Side-chain swaps in a nanobody against a FeoA-like protein

The target is a ferrous iron transporter FeoA-like domain-containing protein from unclassified Candidatus Omnitrophota: MVVSLADMKTGEVGVVTDIQGGSGAARKIQNIGITVGKKIKKTGAHFRRGPQTLSVDNFNVAIGFGMASKILVEVKR

The starting binder is a nanobody (VHH), numbered sequentially along its chain: EVQLVESGGGLVQAGGSLRLSCAASGFGFSRLETYWYRQAPGKEREWVAAIDLDGRIGYADSVKGRFTISRDNSKNTVYLQMNSLKPEDTAVYYCNVIYWLDEDFGLSYWGQGTQVTVSS

Backbone model:
Amino acid sequence: MVVSLADMKTGEVGVVTDIQGGSGAARKIQNIGITVGKKIKKTGAHFRRGPQTLSVDNFNVAIGFGMASKILVEVKR
Amino acid sequence: EVQLVESGGGLVQAGGSLRLSCAASGFGFSRLETYWYRQAPGKEREWVAAIDLDGRIGYADSVKGRFTISRDNSKNTVYLQMNSLKPEDTAVYYCNVIYWLDEDFGLSYWGQGTQVTVSS
């Protein structure tokens, strides 16, 4: 099942399948280590479309809701 | 090195109160976004309360009216006042601090957690 990073449940692990948006957005996402094929874990989400937090390669990062909606992740449900 | 220290947890009877603190060091006087989460045994970590860069405050429905978040910018410390505690509030409470690098991306820091146990 493919969902956006914004729609991942806290604690859920998945593999990045696509990064959408323009070349600038994709470059920013890739520069922090989020690339197609990367395994990520959703660590938190704010209820008001706030920051989406995740772990990638033991790195803890936060991504704004809009950018998180552009990152597609395959999860097991 | 950046450190977050949660404190104020403990054992309390139902109906009681606790005040949690999240003290941030290594950030200087930066305005920080702070989120409180909690995790009970066998459950997923869940969001509880937040205060953002602009001072906007939010609460999960399960704690509205009982918990109050506040911030002392001079000490880079965020507090969670927890009143009318219930056994269901029993959990390890974590603070999560976000240091934004730009409008889209930030570094996320988690404390080690403080145990809150509410007995009936």

Every structure and effect described here comes from a computed prediction of the complex, and none has been measured.

1. The swap G106→V, in the binder's CDR3, is predicted to weaken binding greatly. In the starting design, the glycine forms a main-chain hydrogen bond with A62, on a strand of the target. With valine, the nanobody cannot be placed reliably at all. A likely reason is that backbones paired so closely leave no room for a side chain. The starting design remains the parent, the best design so far and the basis of the next candidate.

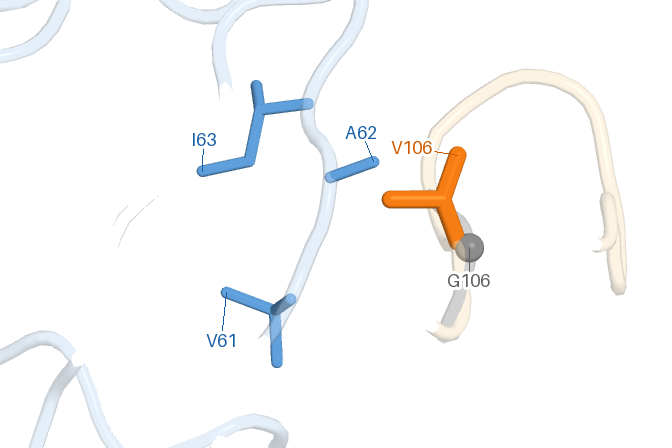
G106→V laid onto the parent's pose, with the old residue in gray, the new in orange, and target V61, A62 and I63 in blue. Dashes in these pictures mark polar contacts in a single prediction; the text counts only contacts that most of the models share.

2. Combining D52→T and D54→E in CDR2 with F105→I in CDR3 is predicted to leave binding about the same. Neither CDR2 position has a lasting contact before or after. Isoleucine keeps the phenylalanine's packing against target I32 and M67 but gives up K28, I29 and I63. Elsewhere, binder Y37 shifts from target G44 to H46, while binder W100 and W110 lose target I63 and T43, respectively. The parent is kept.

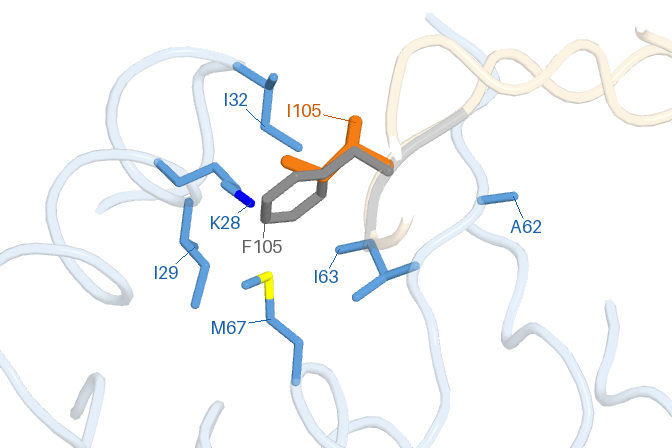
F105→I among target K28, I29, I32, I63 and M67.

3. With F105→I alone, the candidate is predicted to bind better. Packing again narrows to I32 and M67, both helical residues of the target. The lost contacts do not explain a gain, though a compact aliphatic group may suit this hydrophobic patch better than a ring. By comparison, the CDR2 pair in candidate 2 appears to cancel the benefit. The design carrying I105 becomes the parent.

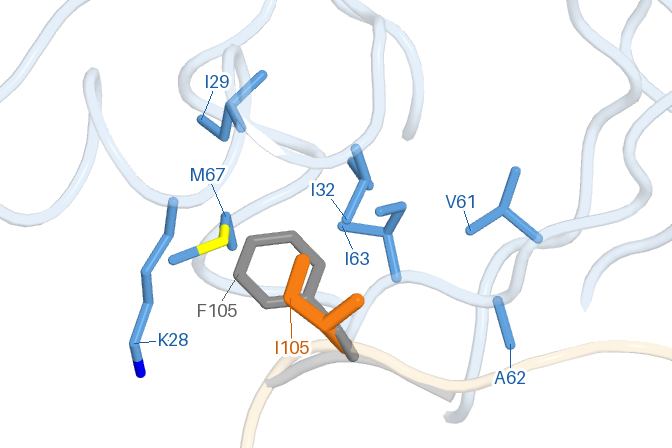
F105→I with target K28, I29, I32, M67 and the V61 to I63 strand.

4. Together, Y35→F in CDR1 and D102→T and D104→G in CDR3 are predicted to impair binding. Phenylalanine preserves the tyrosine's packing on target H46 and P51, although binder W47 loses H46. Replacing the aspartates removes their salt bridges to target K28, and G104 also loses target M67 while keeping the backbone bond to G64. Leaving the lysine without an acidic partner is a plausible cost, but no swap is isolated here. None is retained.

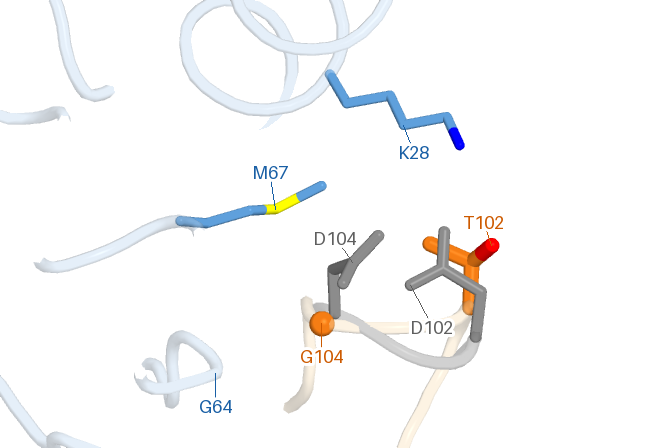
D104→G and D102→T beside target K28, G64 and M67.

5. The CDR3 swaps D104→E, I105→V and L107→R make little difference to predicted binding. Glutamate keeps the contacts with target G64 and M67 but, despite its charge, loses the salt bridge to K28. Valine stays on target I32 and trades M67 for I63. Arginine skims target I32 and F59 to A62, where leucine only grazes N60. The salt bridge from binder position 104 thus seems dispensable in this combination. The parent stands.

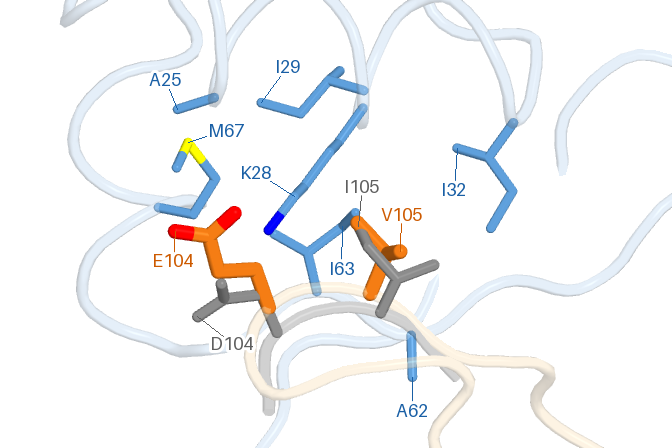
D104→E and I105→V near target K28, I32, I63 and M67.

6. Y59→F, in CDR2, is predicted to neither strengthen nor weaken binding appreciably. The tyrosine only brushes target F47, and phenylalanine makes no persistent contact. The hydroxyl group apparently contributes little at this edge of the interface, and the parent keeps Y59.

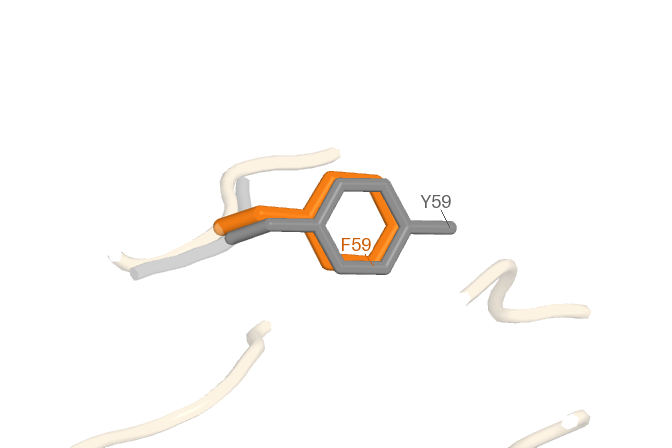
Y59→F, with no target residue near enough to be drawn.

7. After the CDR3 swap D102→N, predicted binding is essentially unchanged. The neutral amide gives up the salt bridge to target K28 and finds no other partner. Binder D104 is still present, so a single nearby carboxylate may be enough for the lysine, which would also fit candidate 5. The swap is not carried forward.

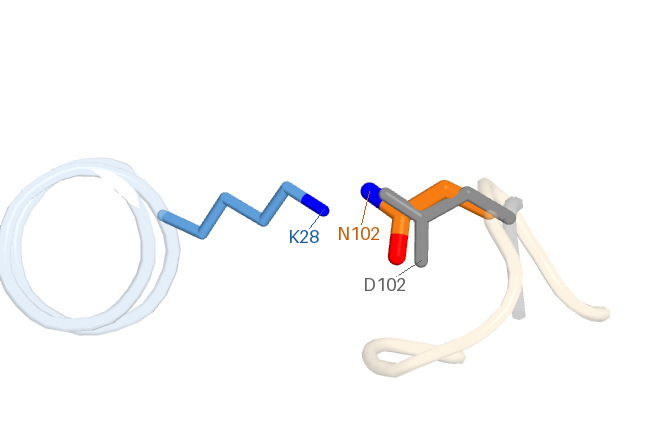
D102→N next to target K28.

8. S108→L, in CDR3, is predicted to destabilize the complex. Like serine, leucine lies against target T53, N60 and V61 and bonds to the N60 backbone. The differences appear farther away: binder Y35 moves from target P51 to F47, and binder Y37 exchanges its contacts with target G44 and A45 for packing and a hydrogen bond with H46. The larger side chain may nudge the nanobody out of its seat. Serine stays in the parent.

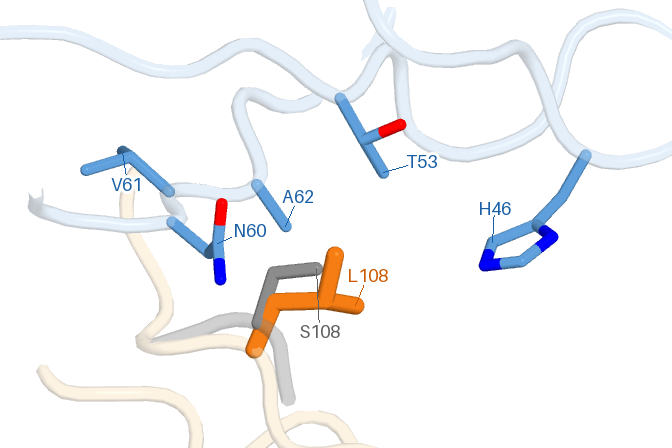
S108→L with target H46, T53, N60, V61 and A62.

9. The set of F29→I and T34→S in CDR1 and G58→D in CDR2 is predicted to boost binding. Neither CDR1 position engages the target in either form. The new aspartate lightly touches target H46, where glycine has no regular contact. So small a change does not explain the gain, and the credit cannot be divided among the swaps. All three pass into the new parent.

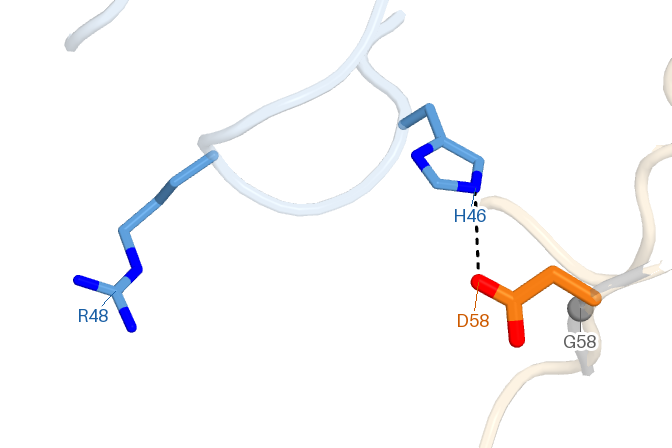
G58→D near target H46 and R48.

10. S108→T is predicted to strengthen binding. Threonine retains the packing against target T53, N60 and V61, along with the backbone bond to N60. Its added methyl group may fill the space more snugly without the bulk of leucine, and its β-branching favors the extended backbone that suits pairing with a strand. This candidate becomes the parent.

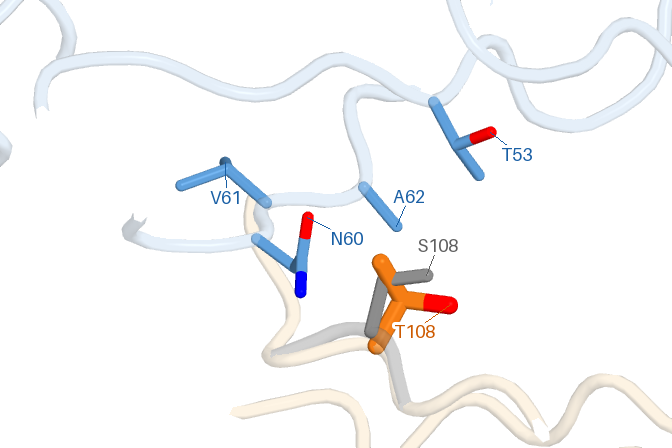
S108→T against target T53, N60, V61 and A62.

11. A candidate with I98→R, D102→L and T108→E, all in CDR3, is predicted to bind far worse. In the parent, I98 rests on target P51 and A62, D102 pairs with target K28, and T108 lies on target T53, N60 and V61. The variant has no dependable bound arrangement. Since candidate 7 tolerates losing the charge at 102, suspicion falls on the long, charged side chains placed against uncharged strand residues. The swaps are dropped.

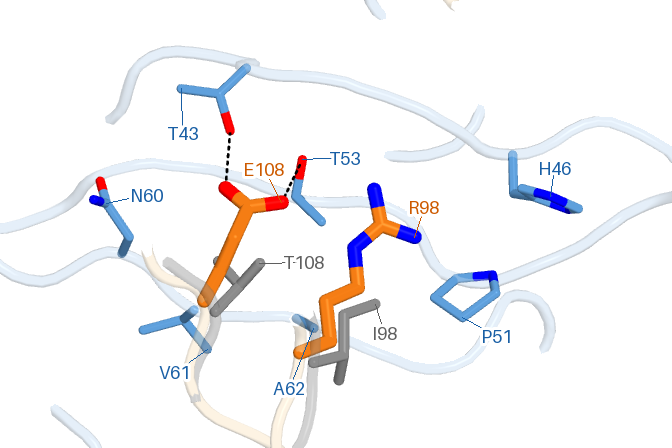
T108→E and I98→R with target P51, T53, N60, V61 and A62.

12. I98→W, W100→L and T108→D are jointly predicted to diminish binding sharply. The parent's I98 and W100 share target P51 and A62, with W100 also reaching I63, while binder T108 pairs with target N60. The variant's position is too uncertain for new contacts to be read. Reshaping the hydrophobic pair and burying a carboxylate could each be responsible. The parent is unchanged.

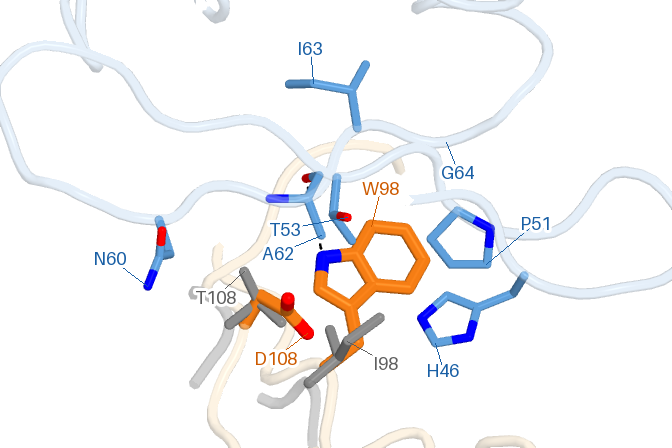
T108→D and I98→W with target P51, T53, N60, A62 and I63.

13. E33→R in CDR1, with D102→R and L107→W in CDR3, is predicted to impair binding severely. Binder position 33 loses a faint contact with target P51, and R102 lies against target K28 in place of the salt bridge. Tryptophan gains packing on target F59 and V61, and binder I105 now reaches K28 as well. Repulsion between arginine and the target lysine may outweigh the added packing, although the other swaps could also do harm. None is kept.

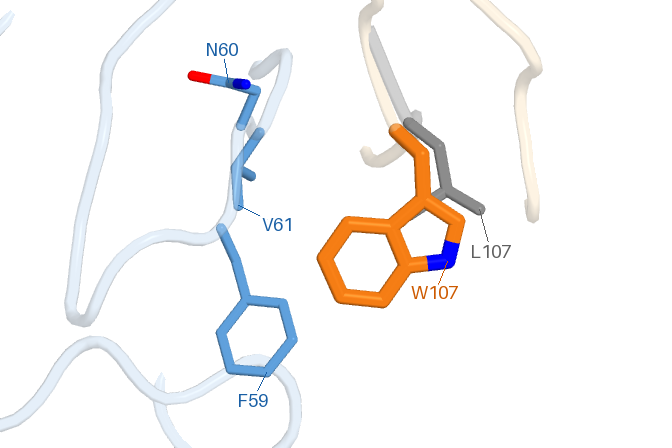
L107→W beside target F59, N60 and V61.

14. The combination D104→E, I105→L and L107→G is predicted to weaken binding. Glutamate again holds target G64 and M67 without the K28 salt bridge. Leucine keeps target I32 but exchanges M67 for K28, and binder position 107 remains marginal. Because candidate 5 tolerates the same glutamate, the shape of L105 or the flexibility of G107 seems the likelier cause. The parent is retained.

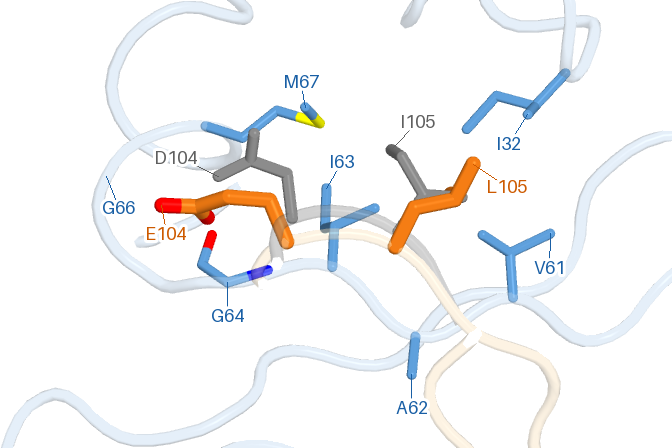
D104→E and I105→L near target I32, I63, G64 and M67.

15. On its own, I98→N is predicted to diminish binding. Asparagine still meets target A62 but no longer packs against P51. Proline and alanine side chains offer an amide no hydrogen-bonding partner, so this spot probably prefers a nonpolar group. Isoleucine stays.

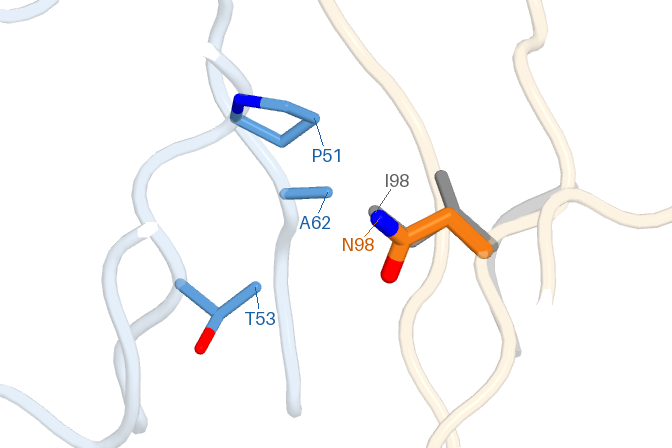
I98→N facing target P51, T53 and A62.

16. G106→R is predicted to destabilize the complex severely. The parent's glycine bonds to the backbone of target A62, whereas the arginine variant settles into no credible position. A flexible, charged side chain fares as poorly as valine, suggesting a problem of space or backbone geometry. The parent keeps glycine.

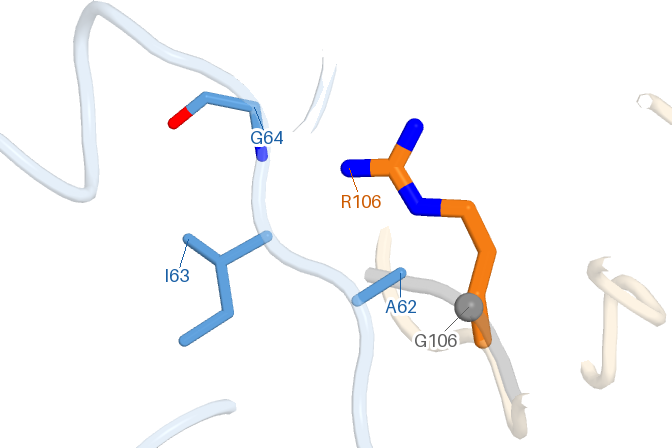
G106→R alongside target A62, I63 and G64.

17. With A50→V and D58→V in CDR2 and D104→S in CDR3, the nanobody is predicted to bind worse. Position 50 only grazes target H46 either way. In the current parent, D58 forms a salt bridge with R48 in a target loop, and valine removes it. Serine keeps target G64 and M67 but loses the bridge to K28, and binder W100 loses target I63. The lost charge pairing probably matters, though no single swap is isolated. All are discarded.

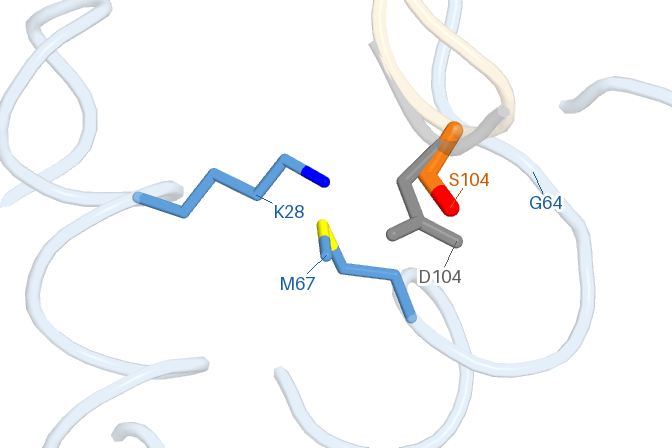
D104→S with target K28, G64 and M67.

18. The swap G106→L is predicted to impair binding greatly. The glycine's backbone pairing with target A62 gives way to a complex with no well-defined arrangement. Valine, arginine and leucine differ in shape and charge yet share this outcome, which supports the inference that the close approach to the strand needs glycine. The parent stands.

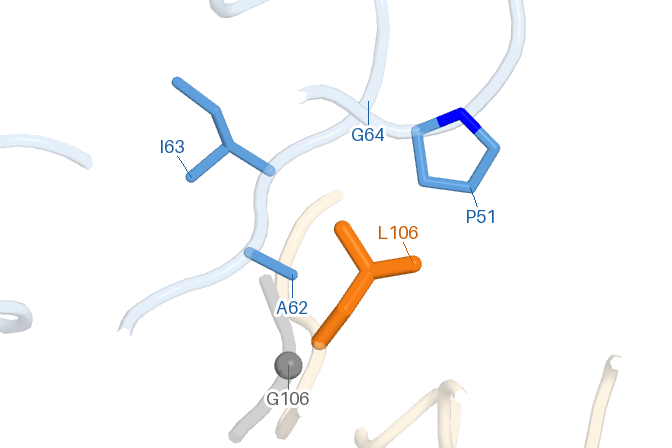
G106→L with target P51, A62, I63 and G64.

19. G28→P and E33→D in CDR1, together with Y99→R in CDR3, are predicted to leave binding much as it is. Binder positions 28 and 99 have no sustained contact before or after. The shorter acid loses a glancing touch on target P51, and binder W100 loses target I63, with no evident net cost. These swaps are not adopted.

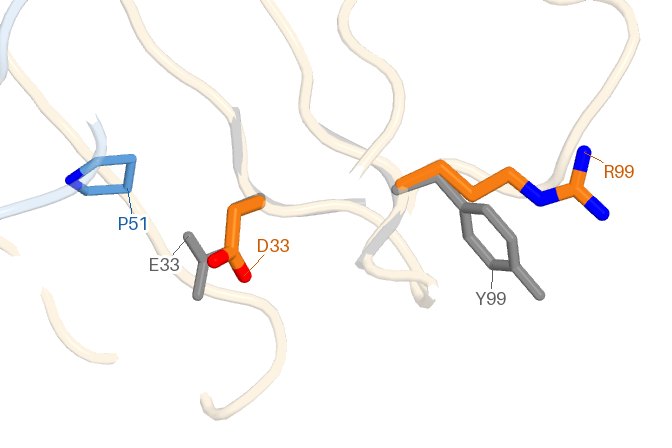
E33→D and Y99→R with target P51.

The best design overall is candidate 10. It carries F29→I, T34→S, G58→D, F105→I and S108→T, has a confidently modelled interface, and is predicted to bind far better than the starting nanobody.

Its sequence is: EVQLVESGGGLVQAGGSLRLSCAASGFGISRLESYWYRQAPGKEREWVAAIDLDGRIDYADSVKGRFTISRDNSKNTVYLQMNSLKPEDTAVYYCNVIYWLDEDIGLTYWGQGTQVTVSS

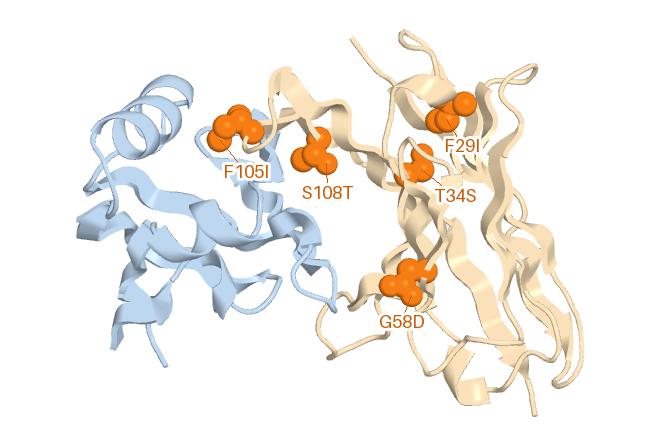
The whole final complex, with the target in pale blue, the binder in pale orange, and side chains that differ from the start as orange spheres.

Against this target, the predictions favor a CDR3 that lies backbone to backbone with the target, with binder positions 104, 106 and 108 bonding to target G64, A62 and N60, respectively. Position 106 is best left as glycine. At 108, small, β-branched threonine is preferred to serine, and serine to leucine. Beside this pairing, the favored side chains are hydrophobic: isoleucine rather than phenylalanine at 105, facing target I32 and M67, and isoleucine at 98, which shares target P51 and A62 with binder W100. The binder's aromatic Y35, Y37, W47 and W110 extend the interface across target T43 to F47.

The predictions also favor acidic residues opposite the target's basic ones: aspartate at binder 102 or 104, and most safely both, for target K28, and probably at binder 58 for target R48. They argue most directly against a side chain at 106, leucine at 108 and a polar amide at 98. On the weaker evidence of combined swaps, it is also best to avoid charge at 98 or 108, reshaping the 98 and 100 pair, and leaving target K28 without an acid or facing an arginine.